Engineer: The target is a DUF4258 domain-containing protein from Bacillota, possibly just one domain of it: MWLENGTDTAGLNHIITEHADDFLNKGITQEQIPDYVMNALENGKIVGYQGRGTGRPIYEFTYNGEIHKVAITVGNNGFIVGANPK

The starting nanobody is: DVQLVESGGGLVQAGGSLRVSCAASGRTSSIKIVGWFRQAPGKEREFVAAITWRNGLTYYADSVKGRFTISRDSAKNTVYLQMNSLKPEDTAVYYCAANERIGWIIGQTESKYKYWGQGTQVTVSS

Here is the predicted structure of the unmutated complex.
């Protein structure tokens, strides 16, 4: 058995496992997901929230010349917990 | 390249407040995140707080949460750490750090920061 993931990749693996098809339906390949999520966090603006309670922030940003939205959960400890395309 | 200069350190009584500053110069448009770290004598350097440059998201170590506030002034390319309710255990050299990417563990991992200041001493007397 191989211990291959550090803590800084655990959220990415979770996103891929849960949502790779959702991203692909929006034209974002599995290989693009890391850069897509990072661009949203680095350059995006929060335009809404998904779900109950405080909700998952929805980021609006430009990716490859087009406007995209993605909901991203970042935990209080700074870990990216999950993301789903909008 | 990016240069970072900390200022505002000094001696303060326990229970007091102090504000430290991190002024960025050079290719500052490339900065995506700024963090504060601290190192007490004989201890490893530890994460204190971070702020994302564009959208202002903030993250804090548990030991400072509720007492410290990180903020930015984008017009001055300066990040601040307001430290309230200071304790002797907050005594350390405080380092500002910056990076061109946020990273998957936002803000907390010192090895992810490319640019570092030289530090400013904060001393909290009992």
């Amino acid at each position: 058995m191989w211990l291959e993931n550090g803590t800084d990749t655990a959220g990415l693996n979770h996103i891929i496992t849960e949502h790779a098809d959702d991203f692909l339906n929006k034209g974002i390949t599995q290989e693009q997901i890391p850069d897509y999520v990072m661009n949203a966090l680095e350059n995006g603006k929060i335009v809404g929230y998904q779900g109950r309670g405080t909700g998952r922030p929805i980021y609006e940003f430009t990716y490859n010349g087009e406007i995209h939205k993605v909901a991203i959960t970042v935990g209080n400890n700074g870990f990216i917990v999950g993301a789903n395309p909008k | 390249d990016v240069q970072l200069v900390e200022s505002g350190g000094g001696l303060v009584q326990a229970g007091g407040s102090l504000r430290v500053s991190c002024a960025a110069s050079g290719r500052t448009s490339s900065i995506k995140i700024v963090g504060w770290f601290r190192q007490a004598p004989g201890k490893e350097r530890e994460f204190v707080a971070a702020i994302t440059w564009r959208n202002g998201l903030t993250y804090y170590a548990d030991s400072v949460k509720g007492r410290f506030t990180i903020s930015r002034d984008s017009a001055k390319n300066t990040v601040y750490l307001q430290m309230n309710s200071l304790k002797p255990e907050d005594t350390a050299v405080y380092y500002c750090a910056a990076n061109e990417r946020i990273g998957w563990i936002i803000g907390q991992t010192e090895s992810k920061y490319k640019y570092w200041g030289q530090g400013t001493q904060v001393t909290v007397s009992s």

How does it sit?

Analyst: All structures and outcomes here are a structural model's predictions, plausible but untested by experiment. Numbering is sequential along each chain, with no antibody scheme. The binder's Lys32 in CDR1, Arg54 and Asn55 in CDR2, and Arg101 and Ile102 in CDR3 gather around a target helix end, Leu41 to Gly44. Binder Trp104 lies against a largely hydrophobic patch including target Met38 and Ile80, while Ile105, Ile106 and Gln108 follow the target's Asn77 to Phe79 loop.

Engineer: Substitutions are always in the binder. Asn55 hydrogen-bonds to the backbone of target Leu41 and Gly44. Does predicted binding rise after Asn55Gln?

Analyst: No, it falls, and the model cannot place the mutant reliably. An extra methylene may make the amide a poor fit at the helix end.

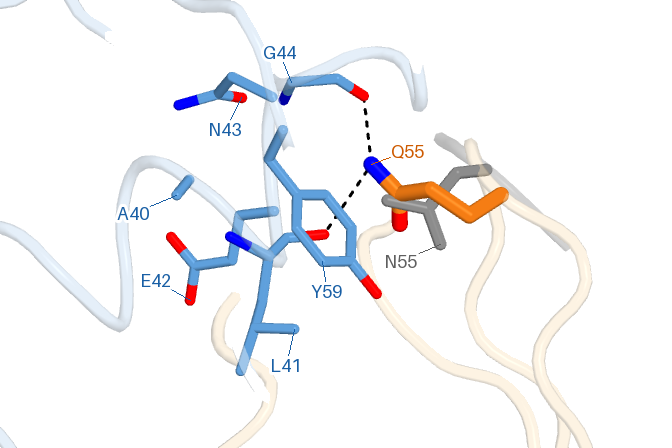
Asn55Gln near target Leu41 and Gly44, with the old side chain gray, the new one orange and target residues blue. Here and below, any dashes link polar atoms that lie close in one sampled model; some don't hold up in repeat predictions, and the text doesn't count them.

Engineer: Ile105 in CDR3 rests on target Thr7, Asp8 and Phe79. Predicted gain, loss or no change from Ile105Pro?

Analyst: Gain, making this the running best. Proline sits against target Gly78 and Phe79, and binder Asn55 picks up target Tyr59, although Trp104 loses some hydrophobic contacts. The ring may hold CDR3 in a suitable shape.

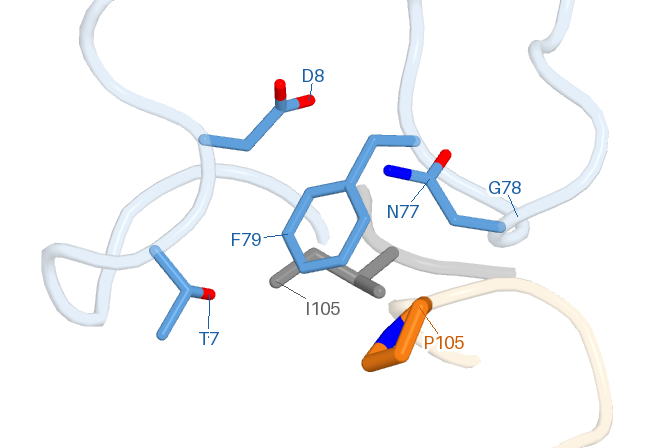
Ile105Pro with target Thr7, Asp8, Gly78 and Phe79.

Engineer: Ile106 touches target Val74 and Gly78, with a backbone hydrogen bond to the latter. Would Ile106Gln be predicted to mature affinity?

Analyst: No, it erodes affinity, and no dependable pose emerges. A polar amide probably suits the surface around Val74 poorly.

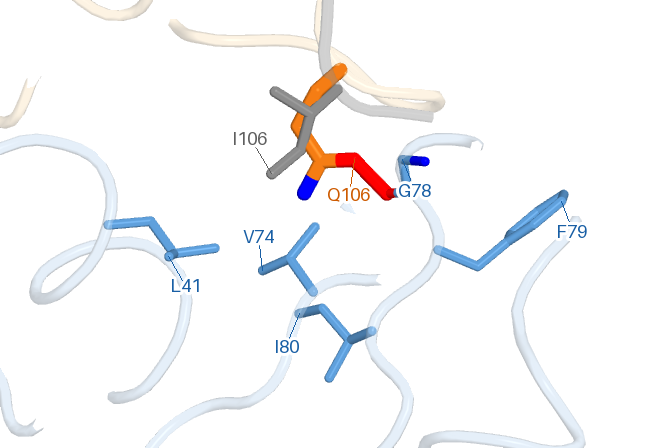
Ile106Gln with target Leu41, Val74 and Gly78.

Engineer: Arg54 lies against target Asn43, near Lys45. Gly103 grazes target Met38, and Gln108 hydrogen-bonds to the target's Asn77 backbone. Does modelled binding rise after Arg54Ile/Gly103Ser/Gln108Arg?

Analyst: Yes, sharply, and all three enter the running best. Ile54 packs against target Glu42 and Asn43, Ser103 has no consistent contact, and Arg108 bonds to the backbone of both Asn76 and Asn77. Removing a positive charge near Lys45 and gripping the loop more fully could each help, but the credit can't be divided.

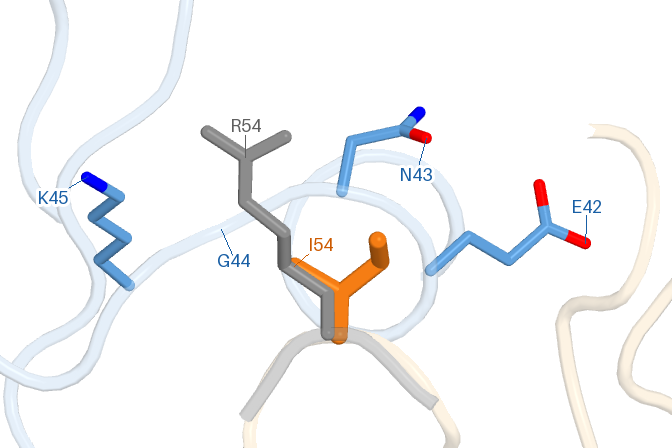
Arg54Ile with target Glu42, Asn43 and Lys45.

Engineer: Leu57 in CDR2 leans on target Tyr59. Gain, loss or no change expected from Leu57Met?

Analyst: An expected gain, and a new running best. Methionine contacts target Ile46 instead. Its flexible chain may settle more easily against that hydrophobic strand residue.

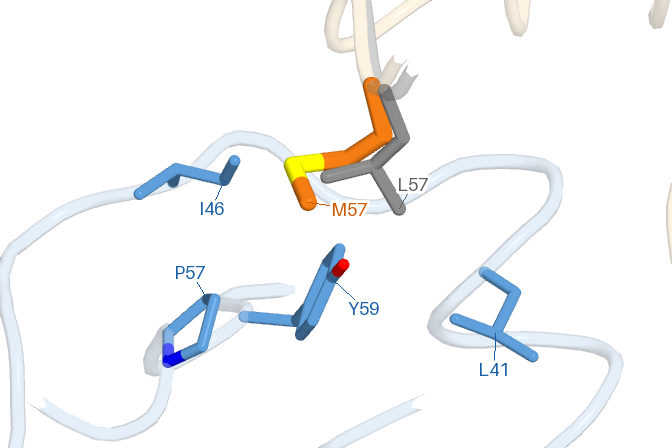
Leu57Met with target Ile46 and Tyr59.

Engineer: Arg101 packs against target Glu42 and forms a salt bridge with it. Would the model call Arg101Trp affinity-maturing?

Analyst: No, predicted affinity erodes badly, leaving no trustworthy pose. Tryptophan cannot supply the positive charge that Glu42 probably needs.

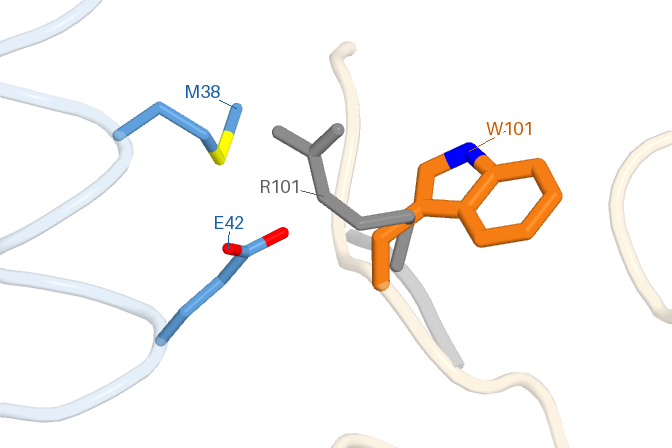
Arg101Trp, laid onto the earlier design's pose, with target Met38 and Glu42.

Engineer: Met57 touches target Ile46. Ile102 touches target Met38 and Glu42, bonding to Glu42 through its backbone, and Thr109 has no regular partner. Does computed binding rise after Met57Leu/Ile102Phe/Thr109Pro?

Analyst: No, it stays about flat, so the running best stands. Leu57 also reaches Ile46, so that contact alone can't explain methionine's earlier advantage. Phe102 adds target Leu41, and Pro109 stays clear of the target. The substitutions may be individually neutral or may offset one another.

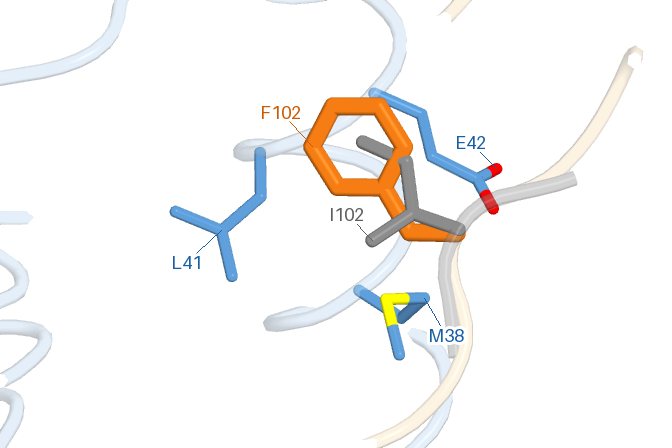
Ile102Phe with target Met38, Leu41 and Glu42.

Engineer: In the running best, Asn55 keeps its hydrogen bonds and also touches target Ile46 and Tyr59. Predicted gain, loss or no change from Asn55Gln here?

Analyst: A large loss. Glutamine retains the same partners, while binder Ile54 loses target Glu42 and Ile102 gains Leu41. That hardly explains the drop, but both backgrounds favor the shorter amide.

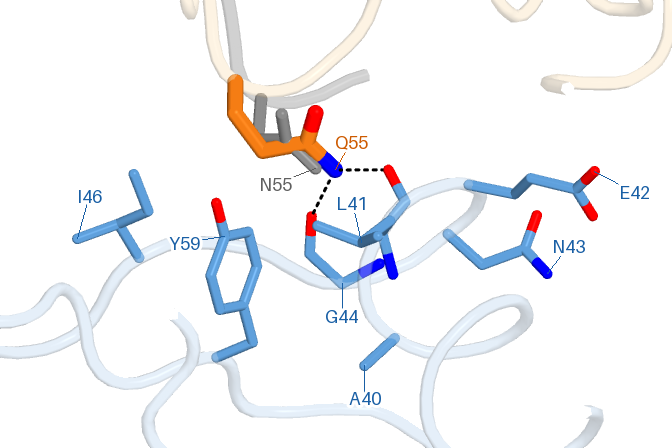
Asn55Gln with target Leu41, Gly44, Ile46 and Tyr59.

Engineer: Ser103 only brushes target Gly6 and Met38. Would Ser103Trp be expected to mature affinity?

Analyst: No, predicted affinity erodes. Tryptophan merely brushes the same residues, so its bulk may burden the loop while adding no useful packing.

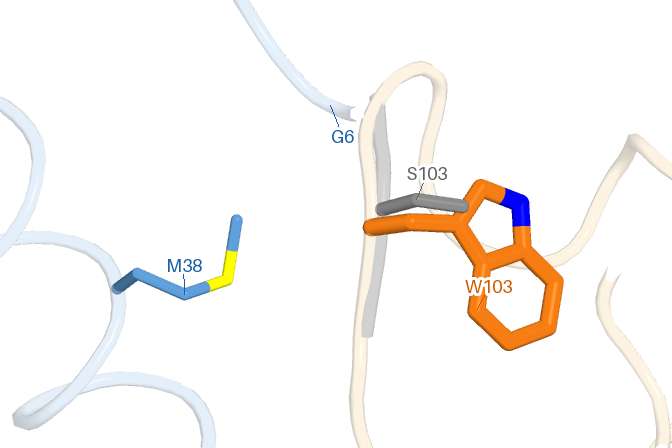
Ser103Trp with target Gly6 and Met38.

Engineer: At that same lightly touching serine, does predicted binding rise after Ser103Thr?

Analyst: No, it stays roughly level, and serine remains. Threonine just skims target Gly6. Another small hydroxyl side chain seems acceptable.

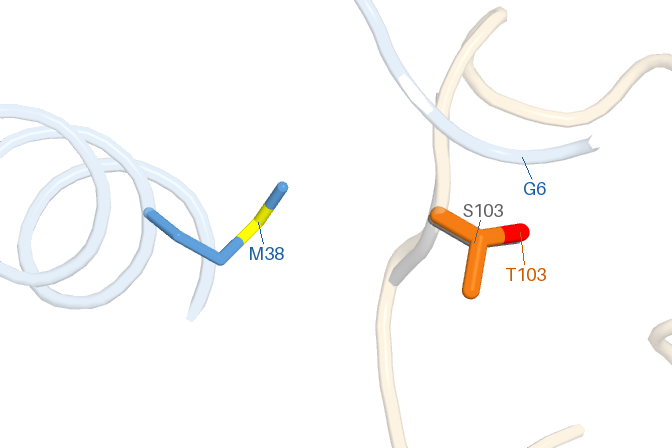
Ser103Thr with target Gly6 and Met38.

Engineer: Back to Arg101 and its salt bridge with target Glu42. Modelled gain, loss or no change from Arg101Phe?

Analyst: A heavy loss, with no reliable placement. A nonpolar ring presumably leaves the carboxylate without its charged partner.

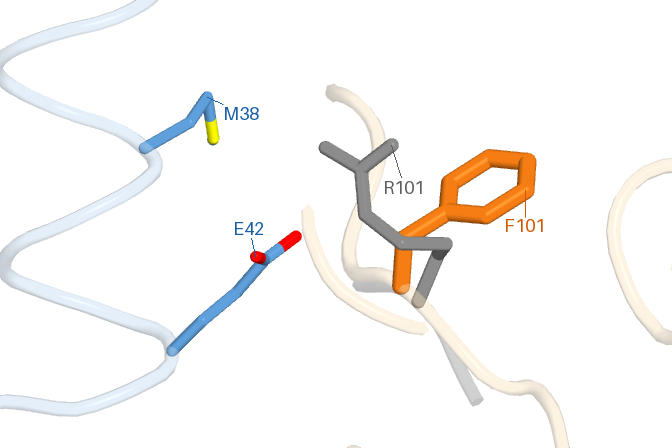
Arg101Phe with target Met38 and Glu42.

Engineer: Trp104 has a backbone hydrogen bond to target Gly6 and touches Thr7, Asp8, Met38, Leu41, Val74, Phe79 and Ile80. Would Trp104Ile mature affinity in the model?

Analyst: No, predicted affinity stays about flat, and tryptophan is kept. Isoleucine retains only target Asp8, Met38, Phe79 and Ile80. Covering that part of the patch may be enough, so a wider footprint need not mean tighter predicted binding.

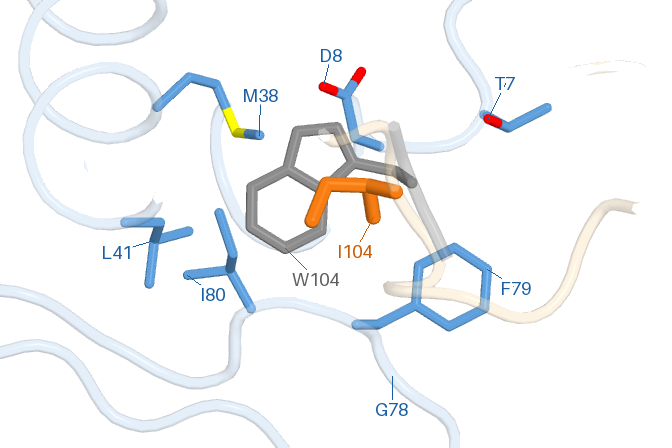
Trp104Ile with target Asp8, Met38, Phe79 and Ile80.

Engineer: Ile102 lies against target Met38 and Glu42. Does computed binding rise after Ile102Thr?

Analyst: No, it falls steeply. Threonine keeps those contacts and even adds a hydrogen bond to Glu42, while binder Asn55 loses target Ile46 and Tyr59. Since phenylalanine was tolerated in a combined mutant, hydrophobic bulk probably matters more here than another polar bond.

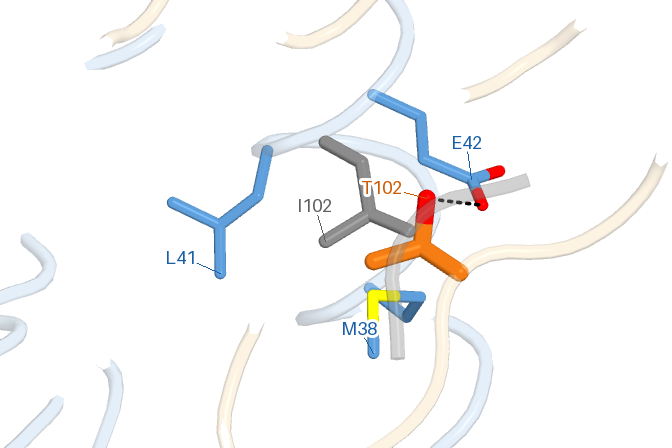
Ile102Thr with target Met38, Leu41 and Glu42.

Engineer: Met57 meets target Ile46, Pro105 meets Gly78 and Phe79, and Arg108 bonds to the Asn76 and Asn77 backbone. Predicted gain, loss or no change from Met57Ile/Pro105Ile/Arg108Lys?

Analyst: A large loss. Ile57 hardly reaches the target, Ile105 rests on target Asp8 and Phe79, and Lys108 touches Asn77 and Phe79 without arginine's hydrogen bonds. Binder Trp104 also loses its bond to Gly6. Any of the three substitutions could contribute.

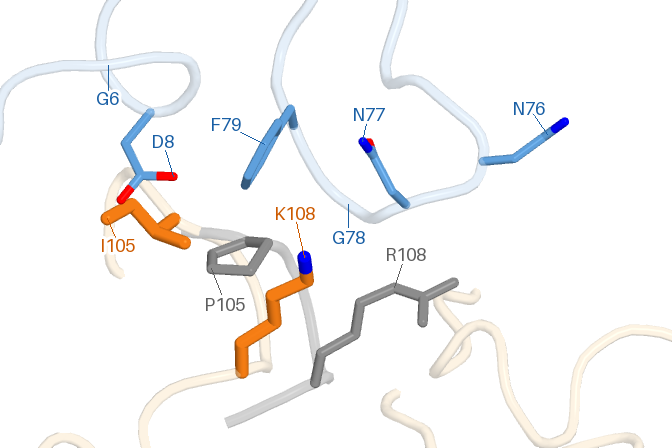
Pro105Ile and Arg108Lys with target Asp8, Asn76, Asn77, Gly78 and Phe79.

Engineer: Take Arg108 alone, with its hydrogen bonds to that target loop. Would Arg108Leu be predicted to mature affinity?

Analyst: No, it erodes affinity severely. Leucine packs against target Phe79, the pose shifts, and binder Trp104 loses Gly6 bonding and its contacts with Leu41 and Val74. Arginine's hydrogen bonds, which leucine's side chain cannot make, likely help position CDR3.

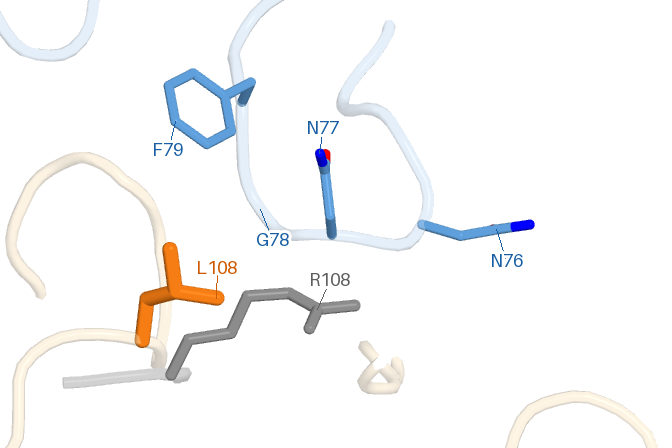
Arg108Leu with target Asn76, Asn77 and Phe79.

Engineer: Ser29 in CDR1 has no lasting contact, Ser103 grazes target Gly6 and Met38, and Arg108 holds Asn76 and Asn77. Does modelled binding rise after Ser29Phe/Ser103Gly/Arg108Gln?

Analyst: No, it drops a long way. Phe29 finds no steady partner, Gly103 skims target Met38, and Gln108 touches Asn77 but bonds only to Asn76. Binder Trp104 again loses its Gly6 bond. A weaker hold on the loop is plausible, though no substitution is isolated.

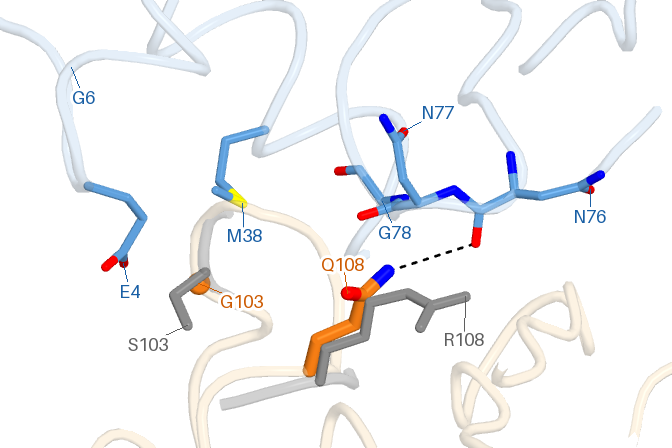
Arg108Gln and Ser103Gly with target Gly6, Met38, Asn76 and Asn77.

Engineer: Arg101 still pairs with target Glu42. Gain, loss or no change expected from Arg101Tyr?

Analyst: A large expected loss, and the pose is uncertain. A hydroxyl apparently cannot stand in for the charge. With only aromatics tried, though, ring shape could share the blame.

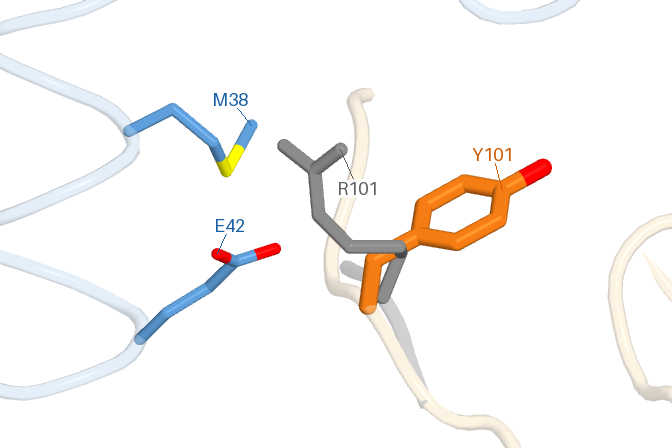
Arg101Tyr, laid onto the earlier design's pose, with target Met38 and Glu42.

Engineer: Ser103 sits at the fringe, by target Gly6 and Met38. Would the model call Ser103Val affinity-maturing?

Analyst: No, predicted affinity erodes. Valine makes no consistent contact, and binder Trp104 loses target Val74 and its Gly6 bond. Similarly shaped threonine was tolerated, so the hydroxyl may help, perhaps through solvation or loop shape.

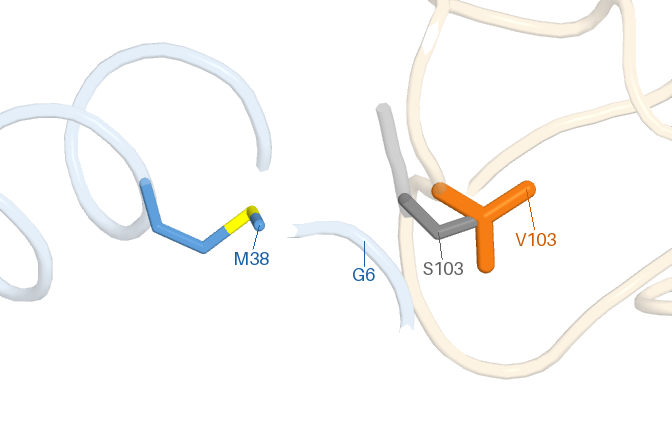
Ser103Val with target Gly6 and Met38.

Engineer: Arg108 reaches the backbone of target Asn76 and Asn77. Does predicted binding rise after Arg108Pro?

Analyst: No, it falls. Proline has no steady hold on the target, which fits a need for a long hydrogen-bond donor. The contacts don't explain why it costs less than leucine.

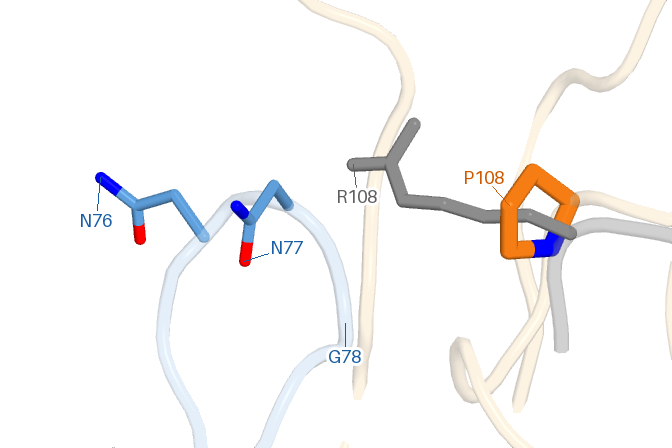
Arg108Pro with target Asn76, Asn77 and Gly78.

Engineer: Which design is best overall?

Analyst: The one carrying Arg54Ile/Leu57Met/Gly103Ser/Ile105Pro/Gln108Arg. It is predicted to bind far better than the start, with a confidently modelled interface. Its sequence is: DVQLVESGGGLVQAGGSLRVSCAASGRTSSIKIVGWFRQAPGKEREFVAAITWINGMTYYADSVKGRFTISRDSAKNTVYLQMNSLKPEDTAVYYCAANERISWPIGRTESKYKYWGQGTQVTVSS

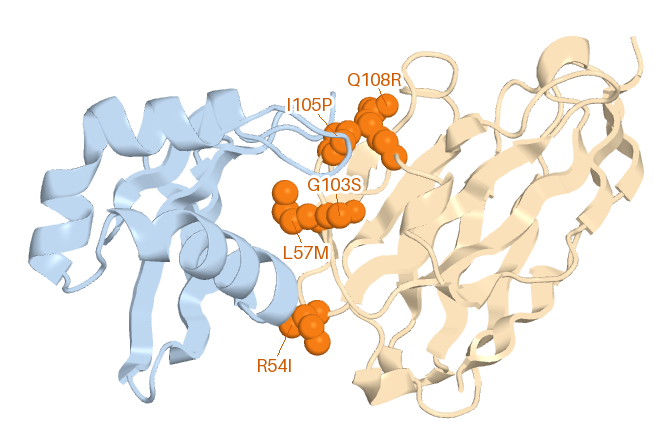
The whole final complex, with the target pale blue, the binder pale orange and side chains that differ from the start as orange spheres.

Engineer: So what does this target want from a binder?

Analyst: The predictions favor polar anchors around a hydrophobic center. The anchors are binder Arg101, offering a positive charge to target Glu42; Asn55, a short amide for the Leu41 and Gly44 backbone; and Arg108, donating hydrogen bonds to the Asn76 and Asn77 backbone.

In the center, they favor hydrophobic side chains at binder positions 102, 104 and 106, against target Met38, Phe79, Ile80 and Val74, with tryptophan or isoleucine serving at 104. Proline suits 105, methionine is modestly supported at 57, and serine or threonine suits 103. Isoleucine at 54 avoids a like charge near target Lys45, though its benefit is never isolated.

They disfavor aromatics at 101, glutamine at 55, polar replacements at 102 or 106, tryptophan or valine at 103, and leucine or proline at 108.